# A nanobody interface with a CorA family transporter

The target was a CorA family divalent cation transporter from Hyphomicrobiales.

Target sequence: MNDASHLTLLAADDQHHAPGLVRAYHAAPGKAPEPLAPRDIEAALALPDGWVWLHVDLVDRRAHSWVSHACALPASAHAILEGHEDSLVLAHENGVVHGISADLHGEIAHQSTTIGRLHFAVSERLLVTGRRHPLAAVEEVHTALAAGLRPATAFELFETLVRLFARPPACGSPRQRSGWMQSRIIS

Starting nanobody, numbered sequentially along its chain: QVQLQESGGGLVQAGGSLRLSCAASGTTSPPYLMGWYRQAPGKERELVASILKSGAIIYADSVKGRFTISRDNAKNTVYLQMNSLKPEDTAVYYCAVALTFNPYTRNIFDYWGQGTQVTVSS

Computed backbone of the complex, before any changes:
């Protein structure tokens, strides 16, 4: 037995809305991450080990509230997901590291000068990320998971995202490097 | 301080049934998560079943269809109905409780019972 097939998740027979959910994964230790259906999220968060990644679209105004409630996020992490901060933020509360990270590669769908922004809350077993526009680095991580990347923890998964956000743009495009210099440290 | 009291273990023949109960005292609100682990001699402790306050459930595949977990939030009590018992179900069964979800640690459960022996003879 070497995957989640040894555990069965049974959703409560209740309303199972996941407003704004873009993608969800869970992984047992050392195993390939598997997509997670909205109805199974609550039970997956109670698995005895491994990790869960929930990625939401914050344009859906319900997303920050449901994901913060579903994950029991501390109030400061919920505020990060709700807010519209322009600067990099990094803080922690009750063992949950959270903030806003800038993506130097920008948004997937736009050729604008706007720096992409990822709102996050992360712990050993849980990564919650939110964005208002699709981000290239997030899609690269999704692709990497499908191609065999096996992060052992939600922190390792988050480290992969941060490295991709900080990666220089392709040669000859200097405009993508300025976002990281606007950071603000909280705590 | 939360205290857990298991009951219902014992000796039963293969194919028989037992019902385990575990009452959590020392809390005024229903725990976020209640569950049962088991440990056979020489083996690691493993999850058998757990149930969230909402009613969502996790089962080990080895017990699915044979065991049913339930909880009574008014009494802060979790139950494990074990049917069609097999000798490989022999183990010490432990009740475990998490009062709240703590996403930062690997140990979800905050409190553990002392365990109750279940022995299934062939």
């Amino acid at each position: 037995m070497n995957d989640a097939s040894h555990l069965t998740l049974l959703a409560a027979d209740d309303q199972h809305h996941a407003p704004g959910l873009v993608r969800a994964y869970h992984a047992a230790p050392g195993k390939a991450p598997e997509p997670l259906a909205p109805r199974d999220i609550e039970a997956a968060l109670a698995l005895p080990d491994g990790w869960v990644w929930l990625h939401v679209d914050l344009v859906d105004r319900r997303a920050h509230s449901w994901v913060s409630h579903a994950c029991a996020l501390p109030a400061s992490a919920h505020a990060i997901l709700e807010g519209h901060e322009d600067s990099l933020v990094l803080a922690h509360e009750n063992g949950v590291v959270h903030g806003i990270s800038a993506d130097l590669h920008g948004e997937i769908a736009h050729q604008s000068t706007t720096i992409g922004r990822l709102h996050f809350a992360v712990s050993e077993r849980l990564l919650v990320t939110g964005r208002r526009h699709p981000l290239a680095a997030v899609e690269e991580v999704h692709t990497a998971l499908a191609a065999g990347l096996r992060p052992a923890t939600a922190f390792e998964l988050f480290e992969t995202l941060v490295r991709l956000f900080a990666r220089p743009p392709a040669c000859g495009s200097p405009r993508q490097r300025s976002g990281w210099m606007q950071s603000r440290i909280i705590s | 301080q939360v205290q857990l009291q298991e009951s219902g273990g014992g000796l039963v023949q293969a194919g028989g049934s037992l019902r385990l109960s575990c009452a959590a005292s020392g809390t005024t609100s229903p725990p976020y998560l209640m569950g049962w682990y088991r440990q056979a001699p020489g083996k690691e402790r493993e999850l058998v079943a757990s149930i969230l306050k909402s009613g969502a459930i996790i089962y080990a595949d080895s017990v699915k269809g044979r065991f049913t977990i339930s909880r009574d939030n008014a009494k802060n009590t979790v139950y494990l109905q074990m049917n069609s018992l097999k000798p490989e179900d022999t183990a010490v069964y432990y009740c475990a409780v998490a009062l709240t979800f703590n996403p930062y640690t690997r140990n979800i459960f905050d409190y553990w019972g002392q365990g109750t022996q279940v022995t299934v003879s062939s």

Every structure and binding outcome described here came from computation rather than experiment.

## The CDR3 loop

With serine in place of the binder's Pro103, affinity was expected to fall sharply. The proline had only grazed the target's Cys71, Ser123, Arg125 and Leu126, yet the mutant could not be placed reliably. The ring may have mattered chiefly by stiffening CDR3.

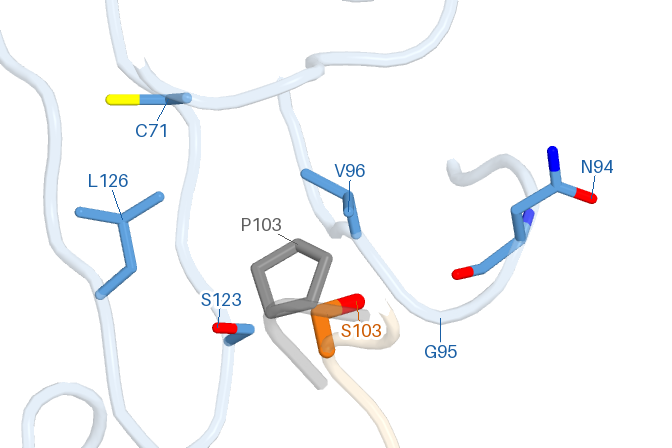
Serine (orange) in place of Pro103 (gray), overlaid on the baseline's pose, with the target's Cys71, Ser123 and Leu126 in blue. Only one of the repeated predictions is pictured each time, with dashes for its possible hydrogen bonds; some don't hold up in repeat predictions, and the text doesn't count them.

Swapped into the baseline, tryptophan in place of Phe101 severely impaired predicted binding. Phenylalanine had rested against the target's Leu45, Cys71 and Ala72, whereas the mutant found no dependable orientation. The larger, rigid indole was perhaps too bulky there.

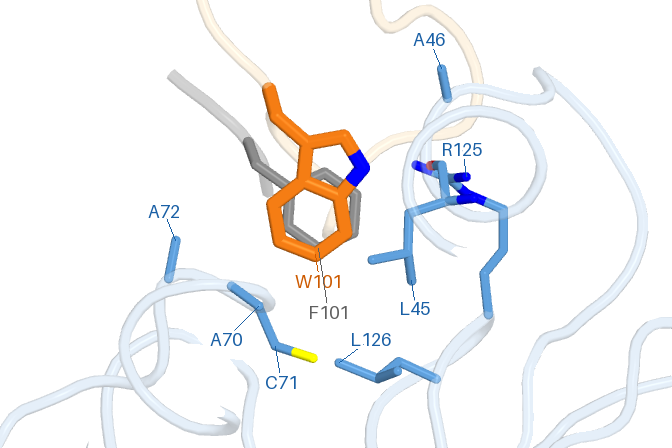
Tryptophan in place of Phe101, near the target's Leu45, Cys71 and Ala72.

Where histidine stood in place of Arg106, modelled affinity dropped steeply. Arginine had lain against the target's Glu124, and without it the complex became uncertain. Histidine, shorter and mostly neutral, was probably a poorer partner for that acid.

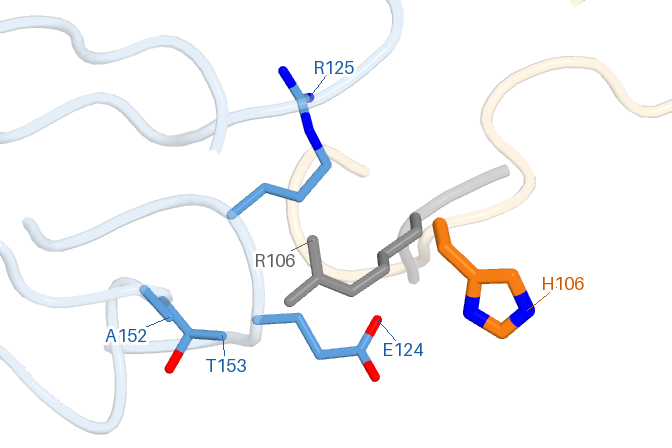
Histidine in place of Arg106, overlaid on the baseline's pose beside the target's Glu124 and Arg125.

With threonine in place of Tyr104, a large loss of affinity was predicted. The tyrosine had packed against the target's Val96 and Ser123, and no convincing arrangement survived its removal. A short, branched side chain presumably could not cover the same surface.

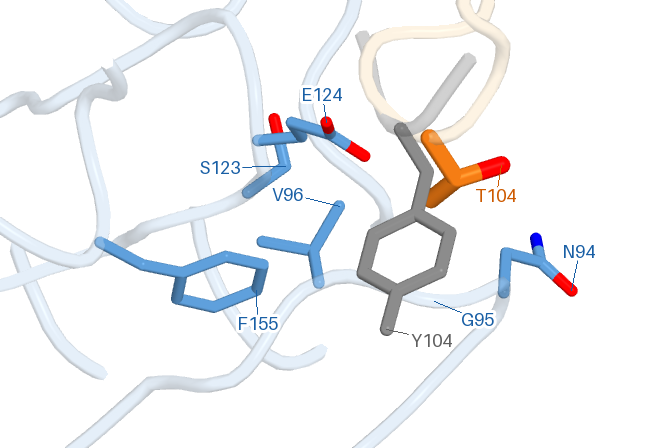
Threonine in place of Tyr104, near the target's Val96 and Ser123.

Introduced into the baseline, asparagine in place of Tyr104 greatly weakened computed binding. Again the binder's placement was unresolved. An amide offers hydrogen bonds but little nonpolar surface, which likely made it a poor neighbour for the target's Val96.

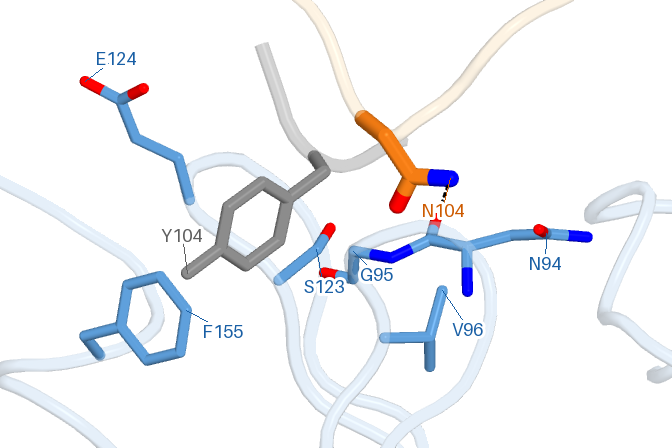
Asparagine in place of Tyr104, with the target's Val96 and Ser123.

## CDR2 and the loops beside it

Where lysine stood in place of Ser54 in CDR2, predicted affinity climbed, and this mutant became the baseline. Serine's hydrogen bond to the target's Glu42 gave way to glancing contacts with Glu42 and Ala12. Meanwhile, the binder's Tyr104 gained hydrogen bonds to the backbone of the target's Ala72 and Leu73. Those bonds, or a positive charge near Glu42, may have helped, although no salt bridge appeared.

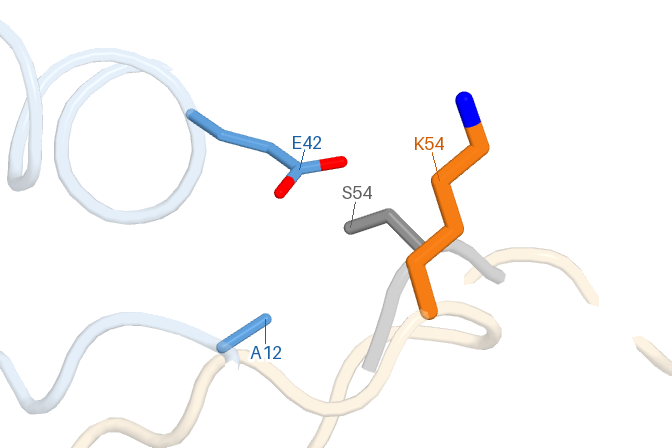
Lysine in place of Ser54, near the target's Ala12 and Glu42.

With tyrosine in place of Leu52, also in CDR2, affinity was expected to decline heavily. Leucine had fitted against Glu42 and Ala46 on a target helix, but the mutant yielded no trustworthy complex. The helix face may have left too little room for a ring.

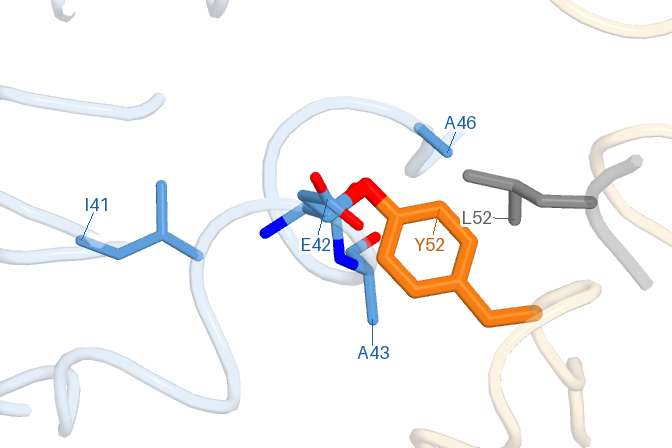
Tyrosine in place of Leu52, beside the target's Glu42, Ala43 and Ala46.

Placed in the baseline, methionine in place of Arg106 in CDR3 badly impaired predicted binding. Arginine by then formed a salt bridge with the target's Glu124 and touched Arg125. The mutant bound differently in the model, with methionine against the target's Pro33, Pro35, Leu145 and Ala146. Together with the histidine result, this suggested that the charge pair helped fix the binder's orientation.

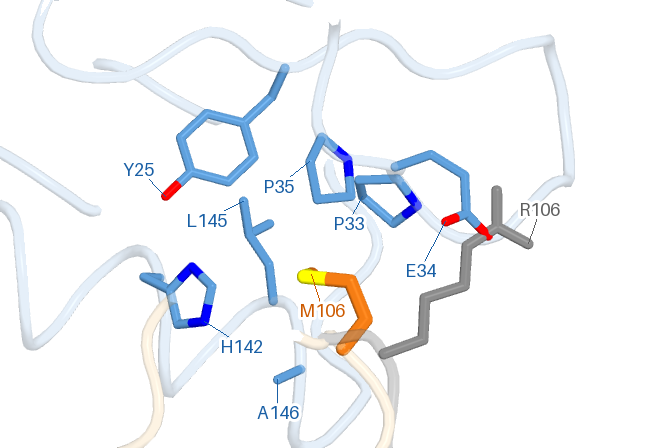
Methionine in place of Arg106, with the old binder overlaid on the new pose near the target's Pro33, Pro35, Leu145 and Ala146.

Where methionine stood in place of Ile58 in CDR2, computed affinity fell a long way. Isoleucine had nestled between the target's strand residues Leu7 and Leu9 and the nearby Ala43, Ala46 and Leu47. The mutant's position was indeterminate, suggesting that this hollow required a particular shape as well as hydrophobicity.

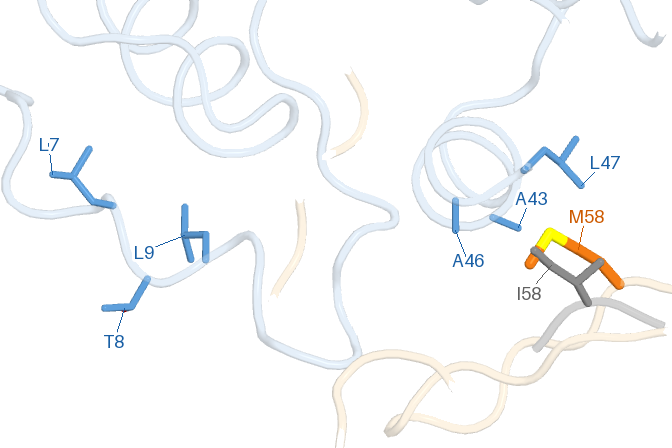
Methionine in place of Ile58, among the target's Leu7, Leu9, Ala43, Ala46 and Leu47.

With serine in place of Tyr104 in CDR3, much weaker binding was predicted. In this baseline, tyrosine hydrogen-bonded to the backbone of the target's Cys71, Ala72 and Leu73, and packed against Leu73, Val96, Ser123 and Leu126. No credible complex emerged with serine, which, like threonine and asparagine, was probably too short and polar.

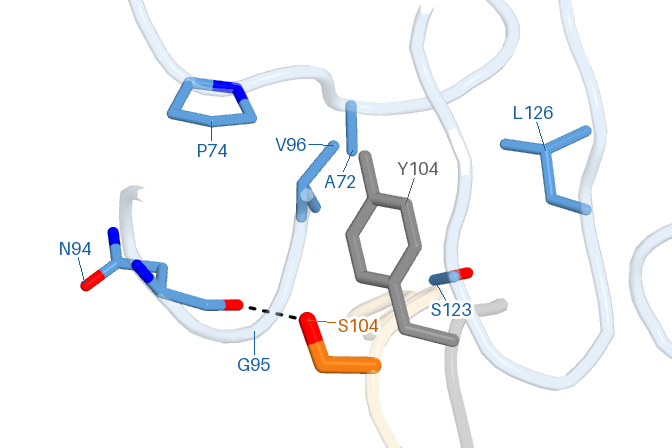
Serine in place of Tyr104, near the target's Ala72, Val96, Ser123 and Leu126.

Swapped into the baseline, threonine in place of Ile58 strongly reduced modelled binding. The binder no longer settled reliably on the target. Threonine kept isoleucine's branching, but presumably underfilled the hollow and brought a hydroxyl among the target's Leu7, Leu9 and Leu47.

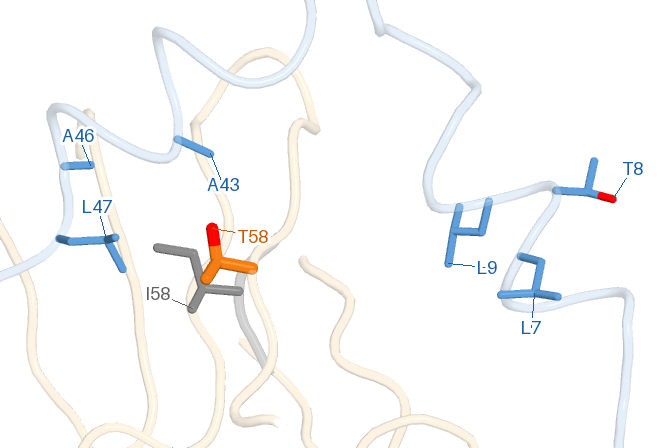
Threonine in place of Ile58, among the target's Leu7, Leu9, Ala46 and Leu47.

Where phenylalanine stood in place of Leu52, predicted affinity plunged. Leucine's fit against the target's Glu42 and Ala46 was exchanged for an ill-defined complex. Because phenylalanine lacks tyrosine's hydroxyl and fared poorly too, the ring itself seemed the likely obstacle.

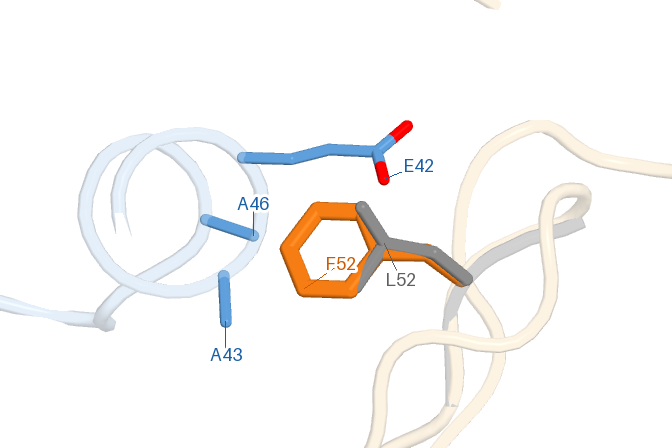
Phenylalanine in place of Leu52, overlaid on the baseline's pose beside the target's Glu42 and Ala46.

With lysine in place of Tyr32 in CDR1, affinity was expected to decrease. Tyrosine had brushed the target's Glu42, and lysine held no lasting contact despite its complementary charge. The effect may have passed through CDR3, where the binder's Phe101 traded the target's Cys71 and Ala72 for Ala46. The binder's Tyr104 also lost its hydrogen bond to Cys71, though it and Pro103 gained some packing.

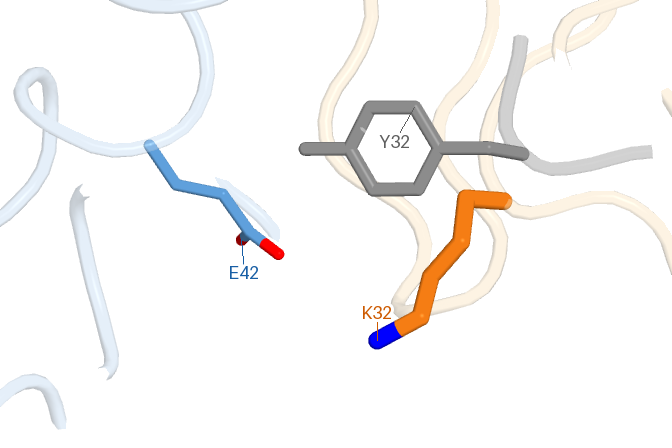
Lysine in place of Tyr32, shown with the target's Glu42.

## The helix ends and the rim of the site

Introduced into the baseline, lysine in place of Phe101 in CDR3 boosted predicted binding, and the mutation was carried forward. Lysine gave up the target's Leu45, kept Cys71 and Ala72, and both touched Ala70 and hydrogen-bonded to its backbone. Carbonyls at a helix end make good partners for an amino group, which a slender chain could plausibly deliver where tryptophan could not. The binder's Pro103 also gained packing on the target's Cys71, while Tyr104 lost hold of Leu73.

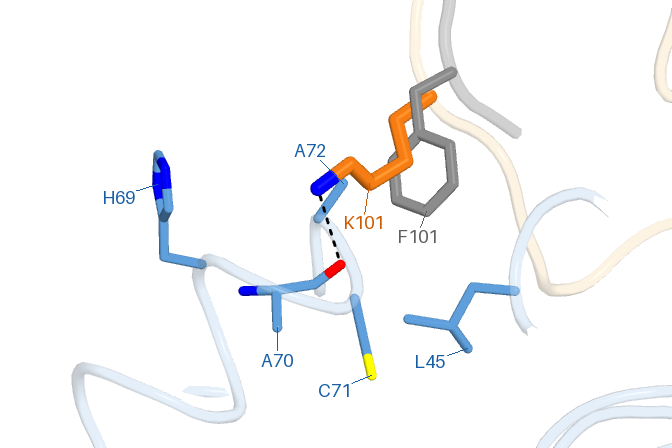
Lysine in place of Phe101, near the target's Ala70, Cys71 and Ala72.

Where tyrosine stood in place of Ile108 in CDR3, computed affinity was roughly preserved, and the baseline kept isoleucine. Packing against the target's Ala46 disappeared, with tyrosine making no persistent contact. Neighbours may have compensated, since the binder's Arg106 reached the target's Asp49 and the binder's Asn107 formed a backbone hydrogen bond with the target's Pro48.

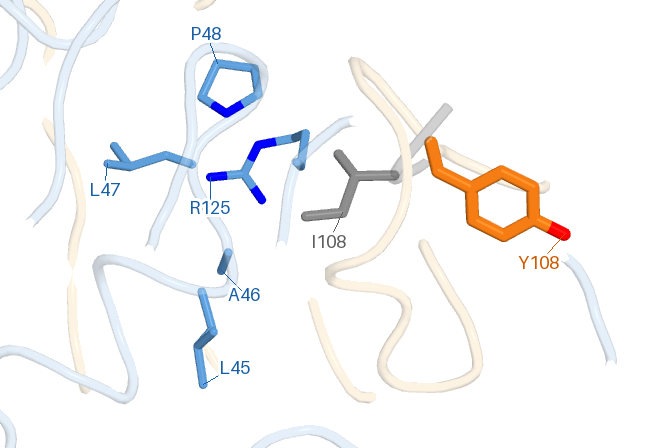
Tyrosine in place of Ile108, near the target's Ala46 and Pro48.

With methionine in place of Tyr104, affinity was predicted to increase, making this mutant the baseline. Tyrosine had hydrogen-bonded to the target's Ala72 and Ser123 and packed against Val96 and Leu126. Methionine instead lay among the target's Leu45, Val52, Arg125 and Leu126, pairing backbone to backbone with Arg125. The binder's Pro103 left the target's Leu45 and Cys71 and took over Val96 and Ser123. A long, flexible, nonpolar chain apparently reached a pocket that the short polar replacements could not fill.

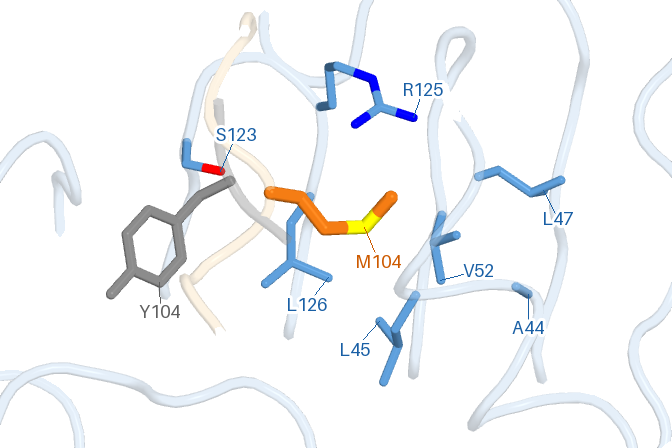
Methionine in place of Tyr104, among the target's Leu45, Val52, Arg125 and Leu126.

Swapped into the baseline, tyrosine in place of Lys54 in CDR2 greatly impaired predicted binding. Both residues merely skimmed the target's Ala12 and Glu42, although the binder's Met104 lost its packing against the target's Leu126. Removing the positive charge may have contributed, but the contacts did not explain so large a loss.

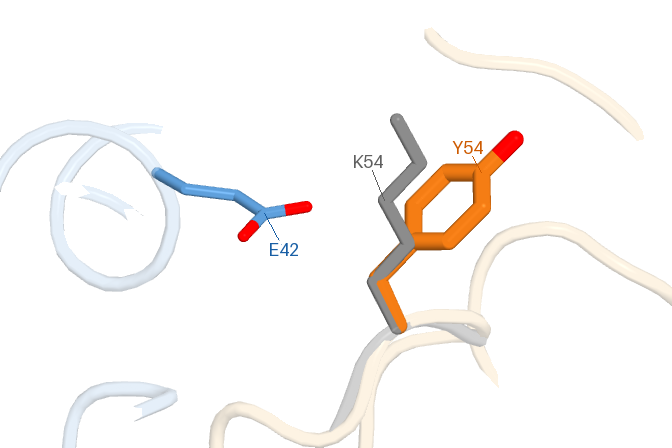
Tyrosine in place of Lys54, shown with the target's Glu42.

## The interface as a whole

The best design carried lysine in place of Ser54, lysine in place of Phe101 and methionine in place of Tyr104. It was predicted to bind far better than the starting nanobody, through a confidently modelled interface.

Final sequence: QVQLQESGGGLVQAGGSLRLSCAASGTTSPPYLMGWYRQAPGKERELVASILKKGAIIYADSVKGRFTISRDNAKNTVYLQMNSLKPEDTAVYYCAVALTKNPMTRNIFDYWGQGTQVTVSS

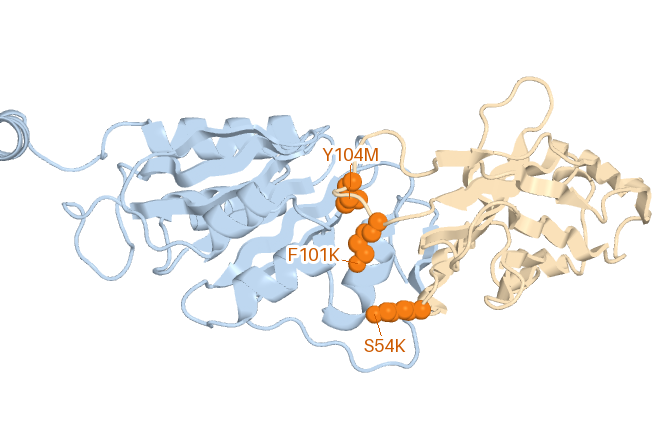
The final complex, with the target pale blue, the binder pale orange and the mutated side chains as orange spheres.

The predictions favored keeping the binder's Ile57, Tyr59 and Asp61 paired through backbone hydrogen bonds with the target's Leu10, Thr8 and His6, although these positions were never varied. Beside them, they favored compact aliphatic side chains, with Ile58 in the hollow between strand and helix and Leu52 against the target's Glu42 and Ala46.

In CDR3, they favored a flexible hydrogen-bond donor at 101 for the target's Ala70 backbone, proline at 103, a long hydrophobic chain at 104 reaching the target's Leu45, Val52 and Leu126, and arginine at 106 opposite the target's Glu124. At the binder's periphery, lysine was preferred at 54 and tyrosine at 32, while 108 tolerated a ring.

The predictions argued against aromatic rings at binder positions 52 and 54, methionine or threonine at 58, tryptophan at 101, short polar residues at 103 and 104, and loss of the charge at 106.